Swapping side chains in an antibody against a bacterial YlxR protein

The starting design is an antibody Fv, a paired heavy chain (HC) and light chain (LC), modelled against a bacterial YlxR domain-containing protein. It sits across a highly charged patch of strands, loops and helix.

Target sequence: MKVKKIPLRMCTGCMEMKPKKELIRVVRSQDGEVSMDLTGKKSGRGAYICKDIECLEKAFKTKRLSRNLDAVIDEEIYNRLREEIINE

Starting design: VH: QVQLQQSGPRLVRPSQTLSLTCAISGDSISNEDNDWSWIRQSPSRGLEWLGRTYNNDGWYNDYAVSVKSRITVNPDTSRNQFTLQLNSVTPEDTALYYCARKEFGLYTPLPFYFDYWGQGTLVTVSS VL: QSALTQPASVSGSPGQSITISCTGTSSLIENNDFINWYQQHPDKAPKVLLYEVSKRASGVSSRFSGSKSGNTASLTISGLQAEDQADYHCSSVAKNGQIVFGGGTKLTVL

Backbone model:
């Protein structure tokens, strides 16, 4: 007997497992660019967050986003990601 | 008890390709929480990170700028190992080569450092 | 020439404190929280001592401490012991995901 399950990922902000489709993937590309991956097709190292400013802020302040992306995320990059969530 | 066991030739002639293998036990190369690096050490340059391979919804690589045109790091999921290929070597590529794991901790906050290393392979590039 | 500069050697007597420096750019040190220190005894692979500037890895003595000021990160070893005689390496992460190591420092305990 097989059970088909929806793929789950952990939000790096709230640390809760959520369906992958409910999360935003943030990607560090091979050339070092950090951006949101709205299609799921961007190449590179990814991390997931809820579509929620509070989760992005927590992921940034706790350094979990930087760790999962293996990238330094300064305030300029954070503010750009924040604007992308707000302007969704 | 993660262990990284290296193998490969210790003498390579100039202009040839340096090839090394790192076999993993106690962990899976496909584990999305980890990446797998090659690092070398020489008296003139100290420790030098060369590149890595990792699984994050697919296989990807990052390479050091200094060797990007000459390096390939490949996973072998069936044998639970990964390889280094460094093309067109010169005597400046003579070094002690290590493979190493770095854990990212997608589900818990884990330290961000190389926690397991292979035993090291001294590779000499000379005529 | 490494982008992170360490002194080639330092020395100290048992019981003393010593400090090893690691100097780089603002992007590698001053504005960077991912600075690690590794200890390497002869014929052994490096072993992490500190990560994220000042956090000790599991099992590492409180005699090892880390800090940074401006473009210089520092490893301080207090109560120096013979077993501390080793090579010490700093590392950082560049913005493009590149891992950078310092040139290394040989510590001699006299």
């Amino acid at each position: 007997m097989k059970v088909k399950k929806i793929p789950l990922r952990m939000c790096t902000g709230c640390m809760e497992m959520k369906p992958k489709k409910e999360l935003i993937r943030v990607v560090r590309s091979q050339d070092g660019e950090v951006s949101m991956d709205l299609t799921g097709k961007k190449s590179g190292r990814g991390a997931y967050i809820c579509k929620d400013i509070e989760c992005l802020e927590k992921a940034f302040k706790t350094k979990r986003l930087s760790r999962n992306l293996d990238a330094v995320i300064d305030e300029e990059i954070y503010n750009r990601l924040r604007e992308e969530i707000i302007n969704e | 008890q993660v262990q990284l066991q290296q193998s490969g030739p210790r003498l390579v002639r100039p202009s040839q390709t340096l090839s090394l293998t790192c076999a993993i036990s106690g962990d899976s190369i496909s584990n999305e929480d980890n990446d797998w690096s090659w690092i070398r050490q020489s008296p003139s340059r100290g420790l030098e990170w060369l590149g890595r391979t990792y699984n994050n919804d697919g296989w990807y690589n990052d390479y050091a700028v200094s060797v990007k045109s000459r390096i390939t790091v490949n996973p072998d999921t069936s044998r639970n190992q990964f390889t280094l290929q460094l093309n067109s070597v010169t005597p400046e590529d003579t070094a002690l080569y290590y493979c190493a794991r770095k854990e990212f901790g997608l589900y818990t906050p884990l330290p961000f450092y190389f926690d397991y290393w292979g035993q090291g392979t001294l590779v000499t590039v000379s005529s | 020439q490494s982008a992170l500069t360490q002194p080639a050697s330092v020395s100290g007597s048992p019981g003393q404190s010593i400090t090893i420096s690691c100097t780089g750019t603002s992007s590698l040190i001053e504005n960077n929280d991912f600075i690690n220190w590794y200890q390497q005894h002869p014929d052994k692979a490096p072993k992490v001592l500190l990560y994220e500037v000042s956090k000790r890895a599991s099992g590492v003595s409180s005699r090892f401490s880390g800090s940074k000021s401006g473009n210089t990160a520092s490893l301080t070893i207090s109560g120096l012991q013979a077993e501390d005689q080793a090579d010490y390496h700093c590392s950082s992460v560049a913005k493009n995901g590149q891992i950078v190591f310092g040139g290394g420092t040989k510590l001699t305990v006299l």

Binder residues carry an HC or LC label, and numbering is sequential along each chain. The second HC loop lies against target Arg9, Lys20 and the stretch from Ser43 to Tyr48. The third reaches target Met15, Met17, Arg45, Arg67 and Asp70, while the LC meets target Lys63, Ser66 and Arg67.

All structures and outcomes here are computed, not measured. Each trial makes one or two swaps in the running best, initially the starting design, and they are kept only if the variant ranks better.

Trial 1: What do HC Arg52→Asn and HC Phe104→His do together?

Result: The ranking is about the same. HC Asn52 gives up a salt bridge to target Asp70 but no longer puts positive charge beside target Arg28 and Arg45. HC His104 adds a hydrogen bond to target Arg45 and loses packing against Asp70. Gains and losses may cancel.

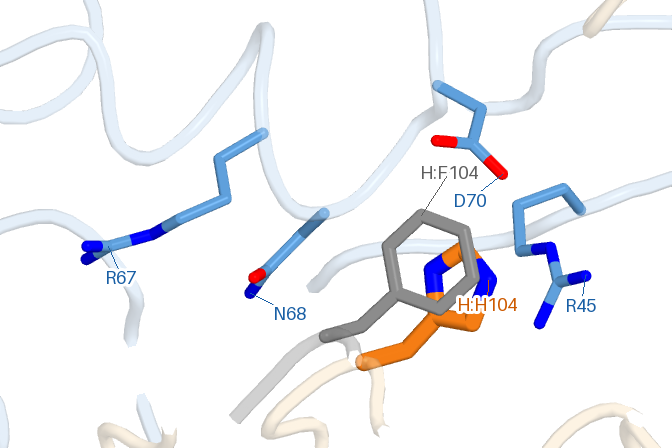
HC Phe104→His near target Arg45 and Asp70, with the old side chain gray, the new one orange and target residues blue. Each close-up shows one of several predicted models, with close polar atoms joined by dashes; the text counts only contacts that most of the models share.

Trial 2: How does HC Asp57→Val fare?

Result: Predicted affinity decreases sharply. The aspartate forms salt bridges with target Arg9 and Lys20 and a hydrogen bond with Tyr48. Valine's nonpolar side chain can do neither, which probably explains why the variant cannot be placed reliably on the target.

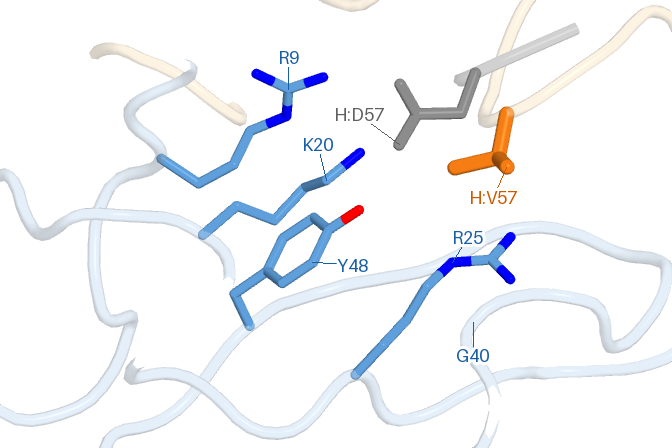
HC Asp57→Val with target Arg9, Lys20 and Tyr48.

Trial 3: What about HC Tyr60→His?

Result: Predicted affinity holds roughly steady. Packing against target Ser43 becomes a hydrogen bond to it, and HC Asp57 picks up a salt bridge to target Arg25. These polar contacts bring no clear advantage, so the tyrosine stays.

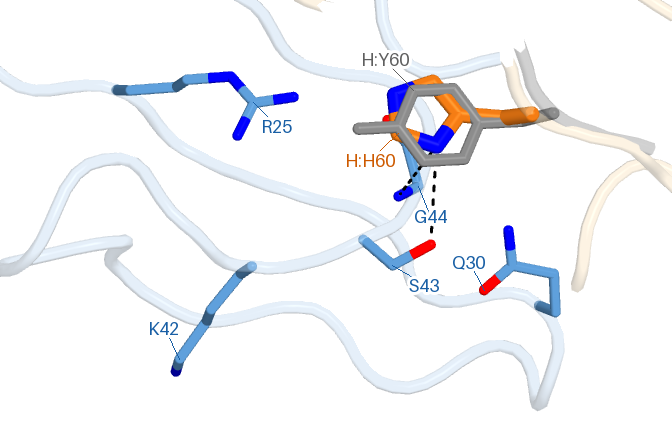
HC Tyr60→His with target Arg25, Ser43 and Gly44.

Trial 4: What happens with HC Asp57→Asn and HC Tyr107→Pro?

Result: The pair ranks far worse, and no dependable bound arrangement emerges. Asparagine keeps aspartate's shape but lacks the charge that pairs with target Arg9 and Lys20. Proline removes the aromatic ring resting on target Met17 and constrains the backbone. Either change could be responsible.

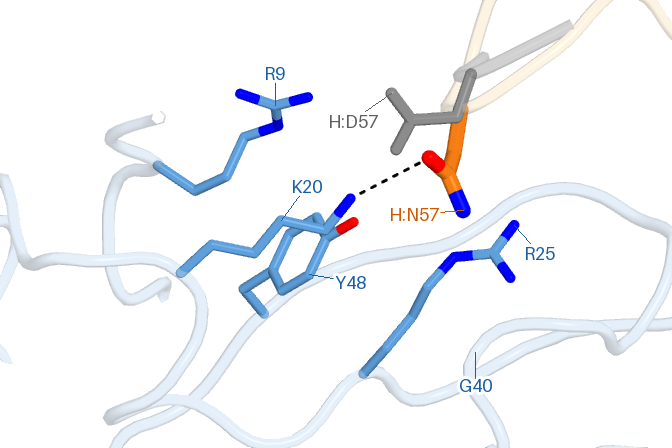
HC Asp57→Asn with target Arg9, Lys20 and Tyr48.

Trial 5: Where do HC Asn56→Leu and HC Lys102→Arg lead?

Result: Predicted affinity decreases steeply. Originally, HC Asn56 hydrogen-bonds to the backbone of target Gly46 and HC Lys102 pairs with target Asp70. The variant's placement is too uncertain to read contacts from. Leucine lacks a polar group, and arginine keeps the charge in a bulkier form, but their effects cannot be separated.

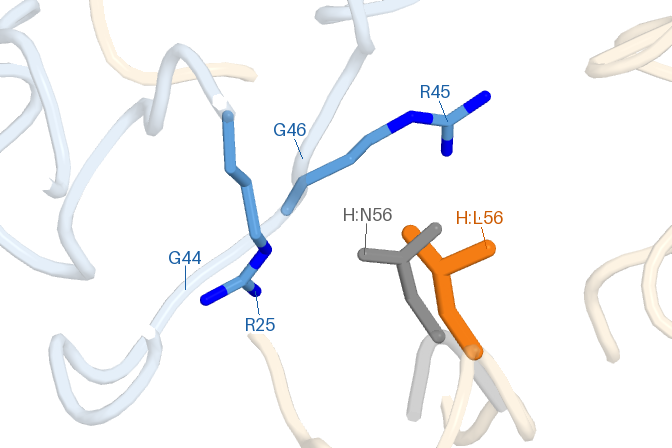
HC Asn56→Leu with target Gly44, Arg45 and Gly46.

Trial 6: What does HC Phe112→Pro do?

Result: Predicted affinity increases greatly, making this the running best. Phenylalanine lies against target Arg67 and Asp70, whereas proline only grazes them, and HC Asn34 gains a backbone hydrogen bond to target Arg45. Reduced contact does not itself explain the gain. Proline may steady the loop, or removing the large ring may let its neighbours settle.

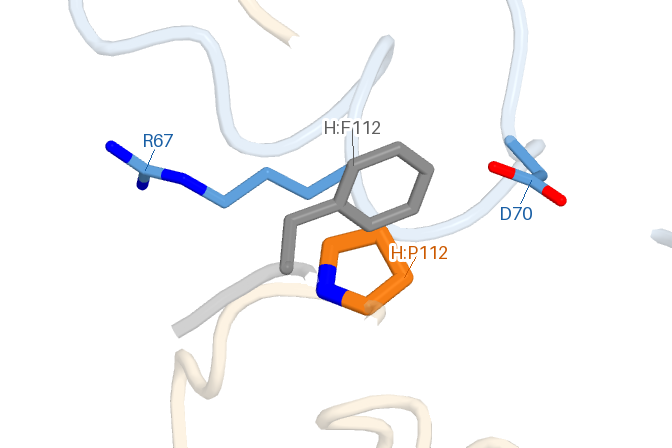
HC Phe112→Pro with target Arg67 and Asp70.

Trial 7: How do HC Glu32→Tyr and LC Asn96→Thr compare?

Result: This variant ranks worse. HC Glu32 has a salt bridge to target Arg9 and a backbone hydrogen bond to Arg45, while tyrosine simply leans on Arg9. LC Thr96 sits more snugly against target Gly32 than asparagine does, but the HC Asn34 bond disappears. The lost charge pairing is a plausible cost.

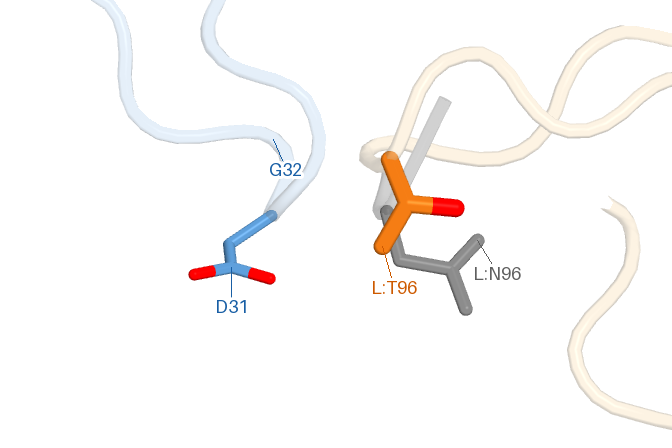
LC Asn96→Thr with target Asp31 and Gly32.

Trial 8: What if HC Glu32→Tyr comes with HC Asp57→Ile?

Result: There is a large decrease in predicted affinity, with no trustworthy model of the complex. Both swaps remove acidic partners of target Arg9, and isoleucine also cannot replace the polar links to target Lys20 and Tyr48. HC Tyr32 still allowed a defined interface in trial 7, so suspicion falls mainly on losing the aspartate.

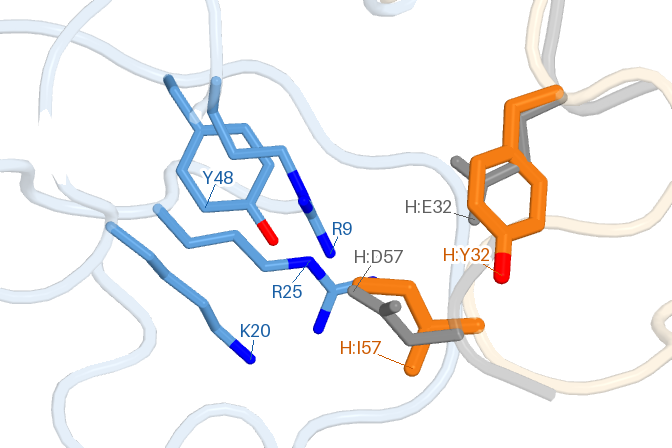
HC Asp57→Ile and HC Glu32→Tyr with target Arg9, Lys20 and Tyr48.

Trial 9: What comes of HC Pro112→Asn and LC Asn96→Pro?

Result: Predicted affinity decreases. HC Asn112 hydrogen-bonds to the backbone of target Arg67, LC Pro96 rests against target Arg28, Gly32 and Ala71, and LC Gly97 gains a backbone bond with target Asp70. However, HC Asn34 loses its bond to target Arg45, and HC Tyr54 leaves target Gly44. Closer contact in one area may come at another's expense.

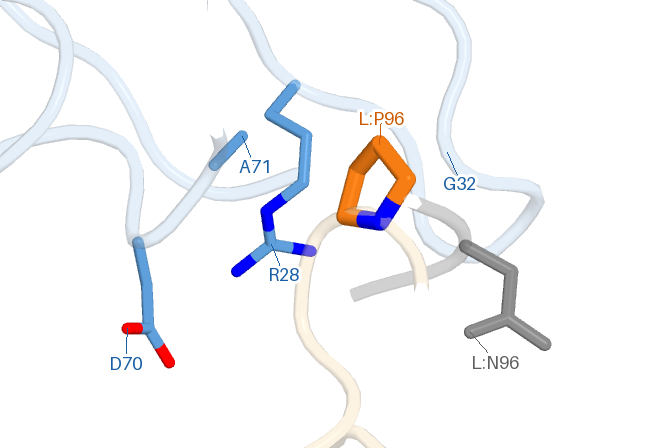
LC Asn96→Pro with target Arg28, Gly32 and Ala71, the old binder overlaid on the new pose.

Trial 10: How does LC Val93→Tyr fare?

Result: It ranks far worse. Both side chains lie against target Asp70, while target Arg45 exchanges its bond with HC Asn34 for a salt bridge with HC Asp35. These contacts do not explain so large a drop, though tyrosine may be too bulky here.

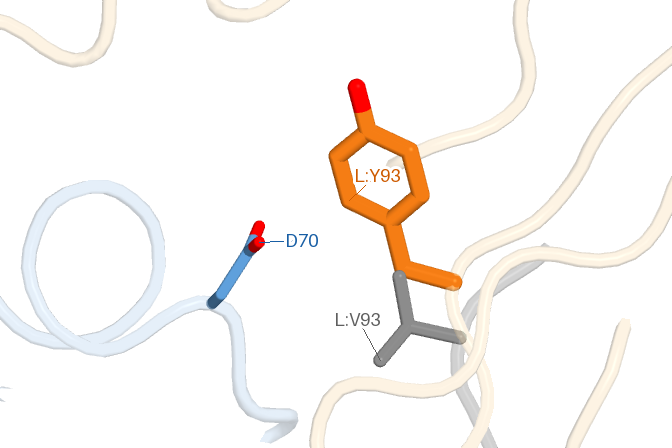
LC Val93→Tyr with target Asp70.

Trial 11: What about HC Glu32→Pro with LC Lys95→Gly?

Result: The design ranks worse. HC Pro32 makes no lasting contact, forfeiting glutamate's links to target Arg9 and Arg45. LC Gly95 loses lysine's salt bridge to target Asp74 and only brushes Gly32. HC Asn34 and HC Asn56 also lose contacts with target Arg45, so the cost may be spread around.

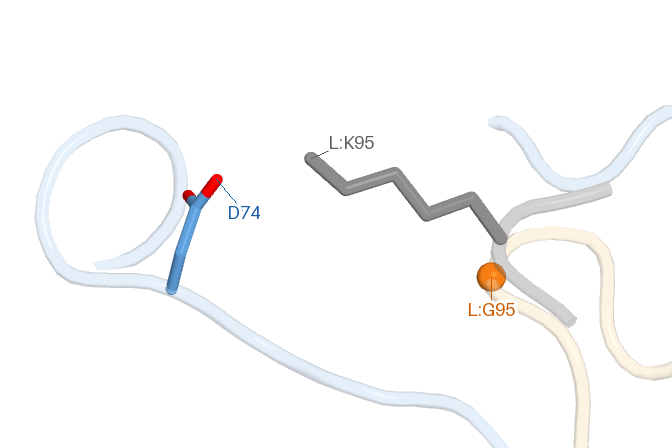
LC Lys95→Gly with target Asp74.

Trial 12: What do HC Phe104→Ile and LC Asn96→Gly do together?

Result: Predicted affinity increases, and both swaps join the running best. HC Ile104 keeps packing against target Arg45 and Asn68 but leaves Asp70. LC Gly96 makes a backbone hydrogen bond to target Arg28, where asparagine only skimmed the nearby loop. Target Arg45 gains a salt bridge with HC Asp35, though target Arg9 loses the one with HC Glu32. A smaller hydrophobic group and a more flexible backbone could each help the fit.

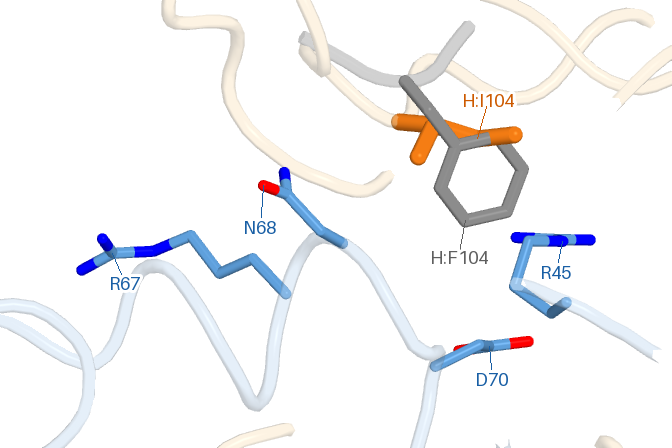
HC Phe104→Ile with target Arg45, Asn68 and Asp70.

Trial 13: What follows from HC Lys102→Gly and LC Gly97→Ala?

Result: The variant ranks far worse, and its position on the target becomes uncertain. Removing the lysine eliminates its salt bridge to target Asp70. Alanine adds a methyl group where LC Gly97 lightly meets target Arg28 and Asp70. Lost charge, crowding or both may be at work.

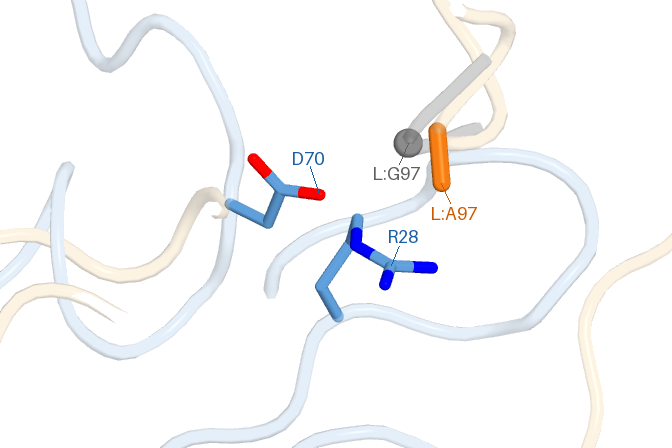
LC Gly97→Ala with target Arg28 and Asp70, the variant overlaid on the earlier design's pose.

Trial 14: What does HC Tyr54→Trp do?

Result: The ranking hardly moves, so tyrosine stays. The larger ring still lies against target Arg45 but leaves Gly44, and HC Lys102 ends up near that arginine's like charge. Either aromatic side chain seems able to cover the arginine.

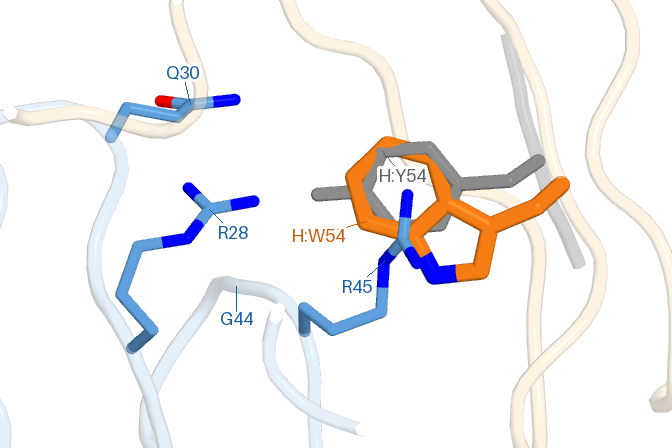
HC Tyr54→Trp with target Gly44 and Arg45.

Trial 15: How do LC Asn32→Arg and LC Gly96→Thr fare?

Result: Predicted affinity decreases markedly. LC Arg32 keeps the contact with target Val72 and adds a hydrogen bond to the backbone of Ala71, while LC Thr96 preserves the bond to target Arg28. HC Lys102 approaches target Arg45, but that carried no clear penalty in trial 14. The contacts leave this drop unexplained.

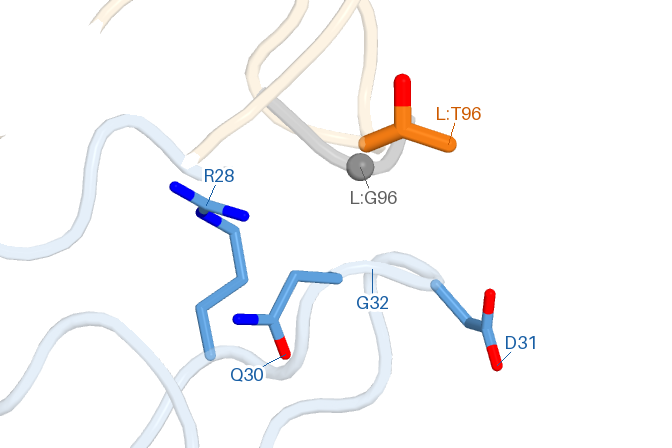
LC Gly96→Thr with target Arg28, Asp31 and Gly32.

Trial 16: What happens with HC Tyr107→Val and LC Gly96→Tyr?

Result: Together they rank far worse. HC Val107 scarcely reaches target Met10 and Met17, which the tyrosine covers. LC Tyr96 rests on target Asp31 and Gly32 without the backbone bond to Arg28, and LC Asn32 and LC Lys95 lose their packing. Both reduced methionine coverage and a disturbed LC fit may contribute.

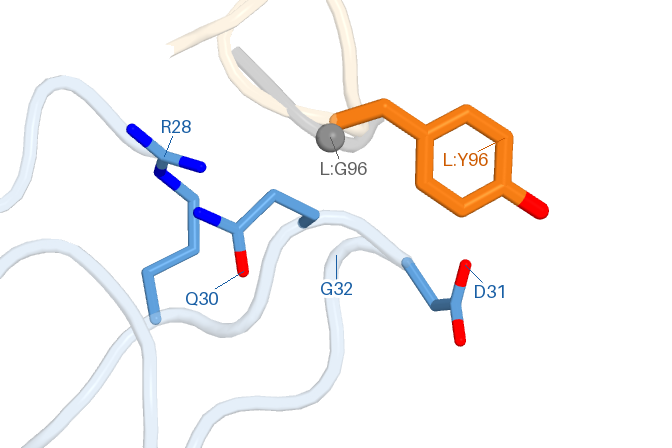
LC Gly96→Tyr with target Arg28, Asp31 and Gly32.

Trial 17: What about HC Tyr107→Phe with LC Val93→Ala?

Result: Predicted affinity decreases sharply. HC Phe107 stays on target Met17 but trades Met10 for Arg9. LC Ala93 hardly reaches target Asp70, and LC Gly96 loses its bond to target Arg28. HC Glu32 regains its salt bridge with target Arg9, yet the missing hydroxyl, the shorter LC side chain or both appear to matter more.

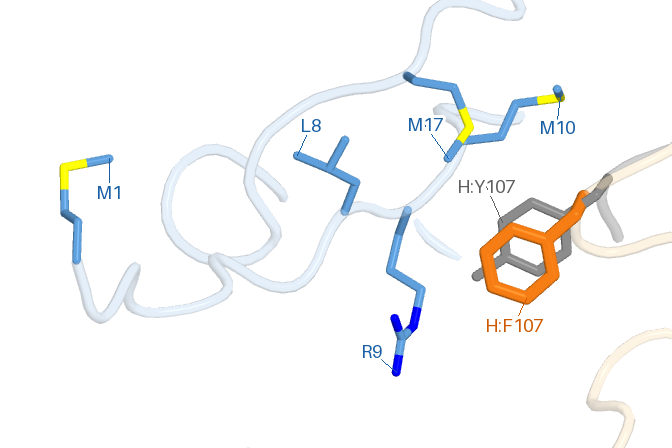
HC Tyr107→Phe with target Arg9, Met10 and Met17.

Trial 18: Where do HC Tyr60→Asn and HC Ile104→Leu lead?

Result: The variant ranks better and becomes the running best. HC Asn60 replaces packing against target Ser43 and Gly44 with hydrogen bonds to Gln30 and Ser43. HC Leu104 stays against target Arg45, reaches Asp70 and makes a backbone hydrogen bond to Asn68. Either swap could drive the gain, which comes despite LC Gly96 losing its bond to target Arg28.

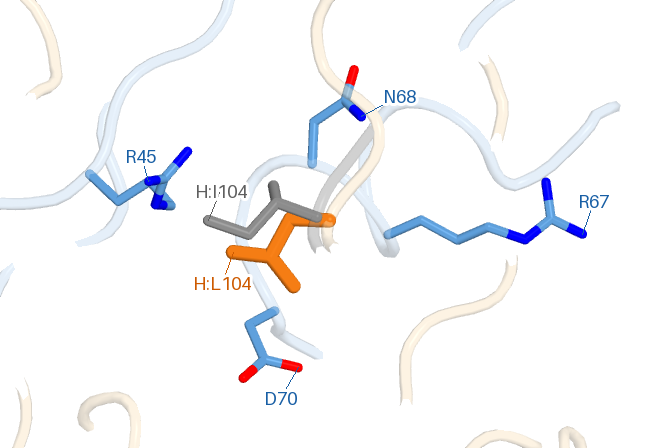
HC Ile104→Leu with target Arg45, Asn68 and Asp70.

This is the best design overall. It carries HC Tyr60→Asn, HC Phe104→Leu, HC Phe112→Pro and LC Asn96→Gly, ranks far better than the start, and has a confidently predicted interface.

Final design: VH: QVQLQQSGPRLVRPSQTLSLTCAISGDSISNEDNDWSWIRQSPSRGLEWLGRTYNNDGWNNDYAVSVKSRITVNPDTSRNQFTLQLNSVTPEDTALYYCARKELGLYTPLPPYFDYWGQGTLVTVSS VL: QSALTQPASVSGSPGQSITISCTGTSSLIENNDFINWYQQHPDKAPKVLLYEVSKRASGVSSRFSGSKSGNTASLTISGLQAEDQADYHCSSVAKGGQIVFGGGTKLTVL

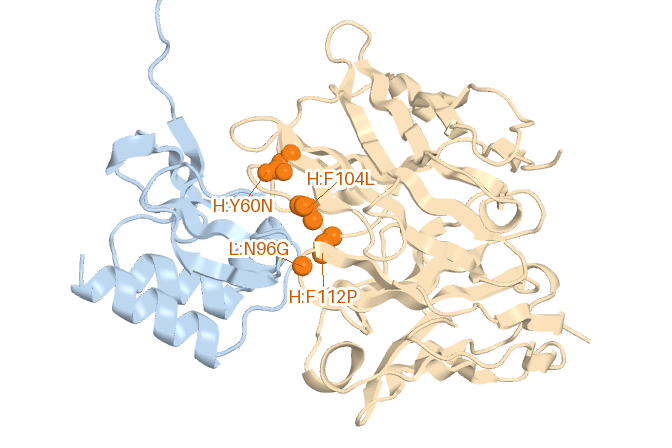
The final complex, with the target pale blue, the binder pale orange and side chains that differ from the start as orange spheres.

The predictions favor a binder that matches this target's charges. The clearest case is HC Asp57, facing target Arg9 and Tyr48: every variant with a neutral residue there ranks far worse. HC Lys102 opposite target Asp70 also looks worth keeping, although it changes only in paired swaps. In the final model, HC Asp35, HC Asp62, LC Asp33 and LC Glu52 pair with target Arg45, Arg28, Lys63 and Arg67 respectively, though none is varied.

Around those charges, the predictions favor proline at HC 112, the only gain traced to a single swap, and medium-sized valine at LC 93. They accept tyrosine or tryptophan at HC 54 against target Arg45. With the weaker evidence of paired swaps, they also favor aliphatic leucine at HC 104, hydrogen-bonding asparagine at HC 60, tyrosine at HC 107 over the target's methionines, and glycine at LC 96. They argue against giving up the polar side chain of HC Asn56, adding bulk to the third LC loop, and assuming that an extra hydrogen bond makes a better design.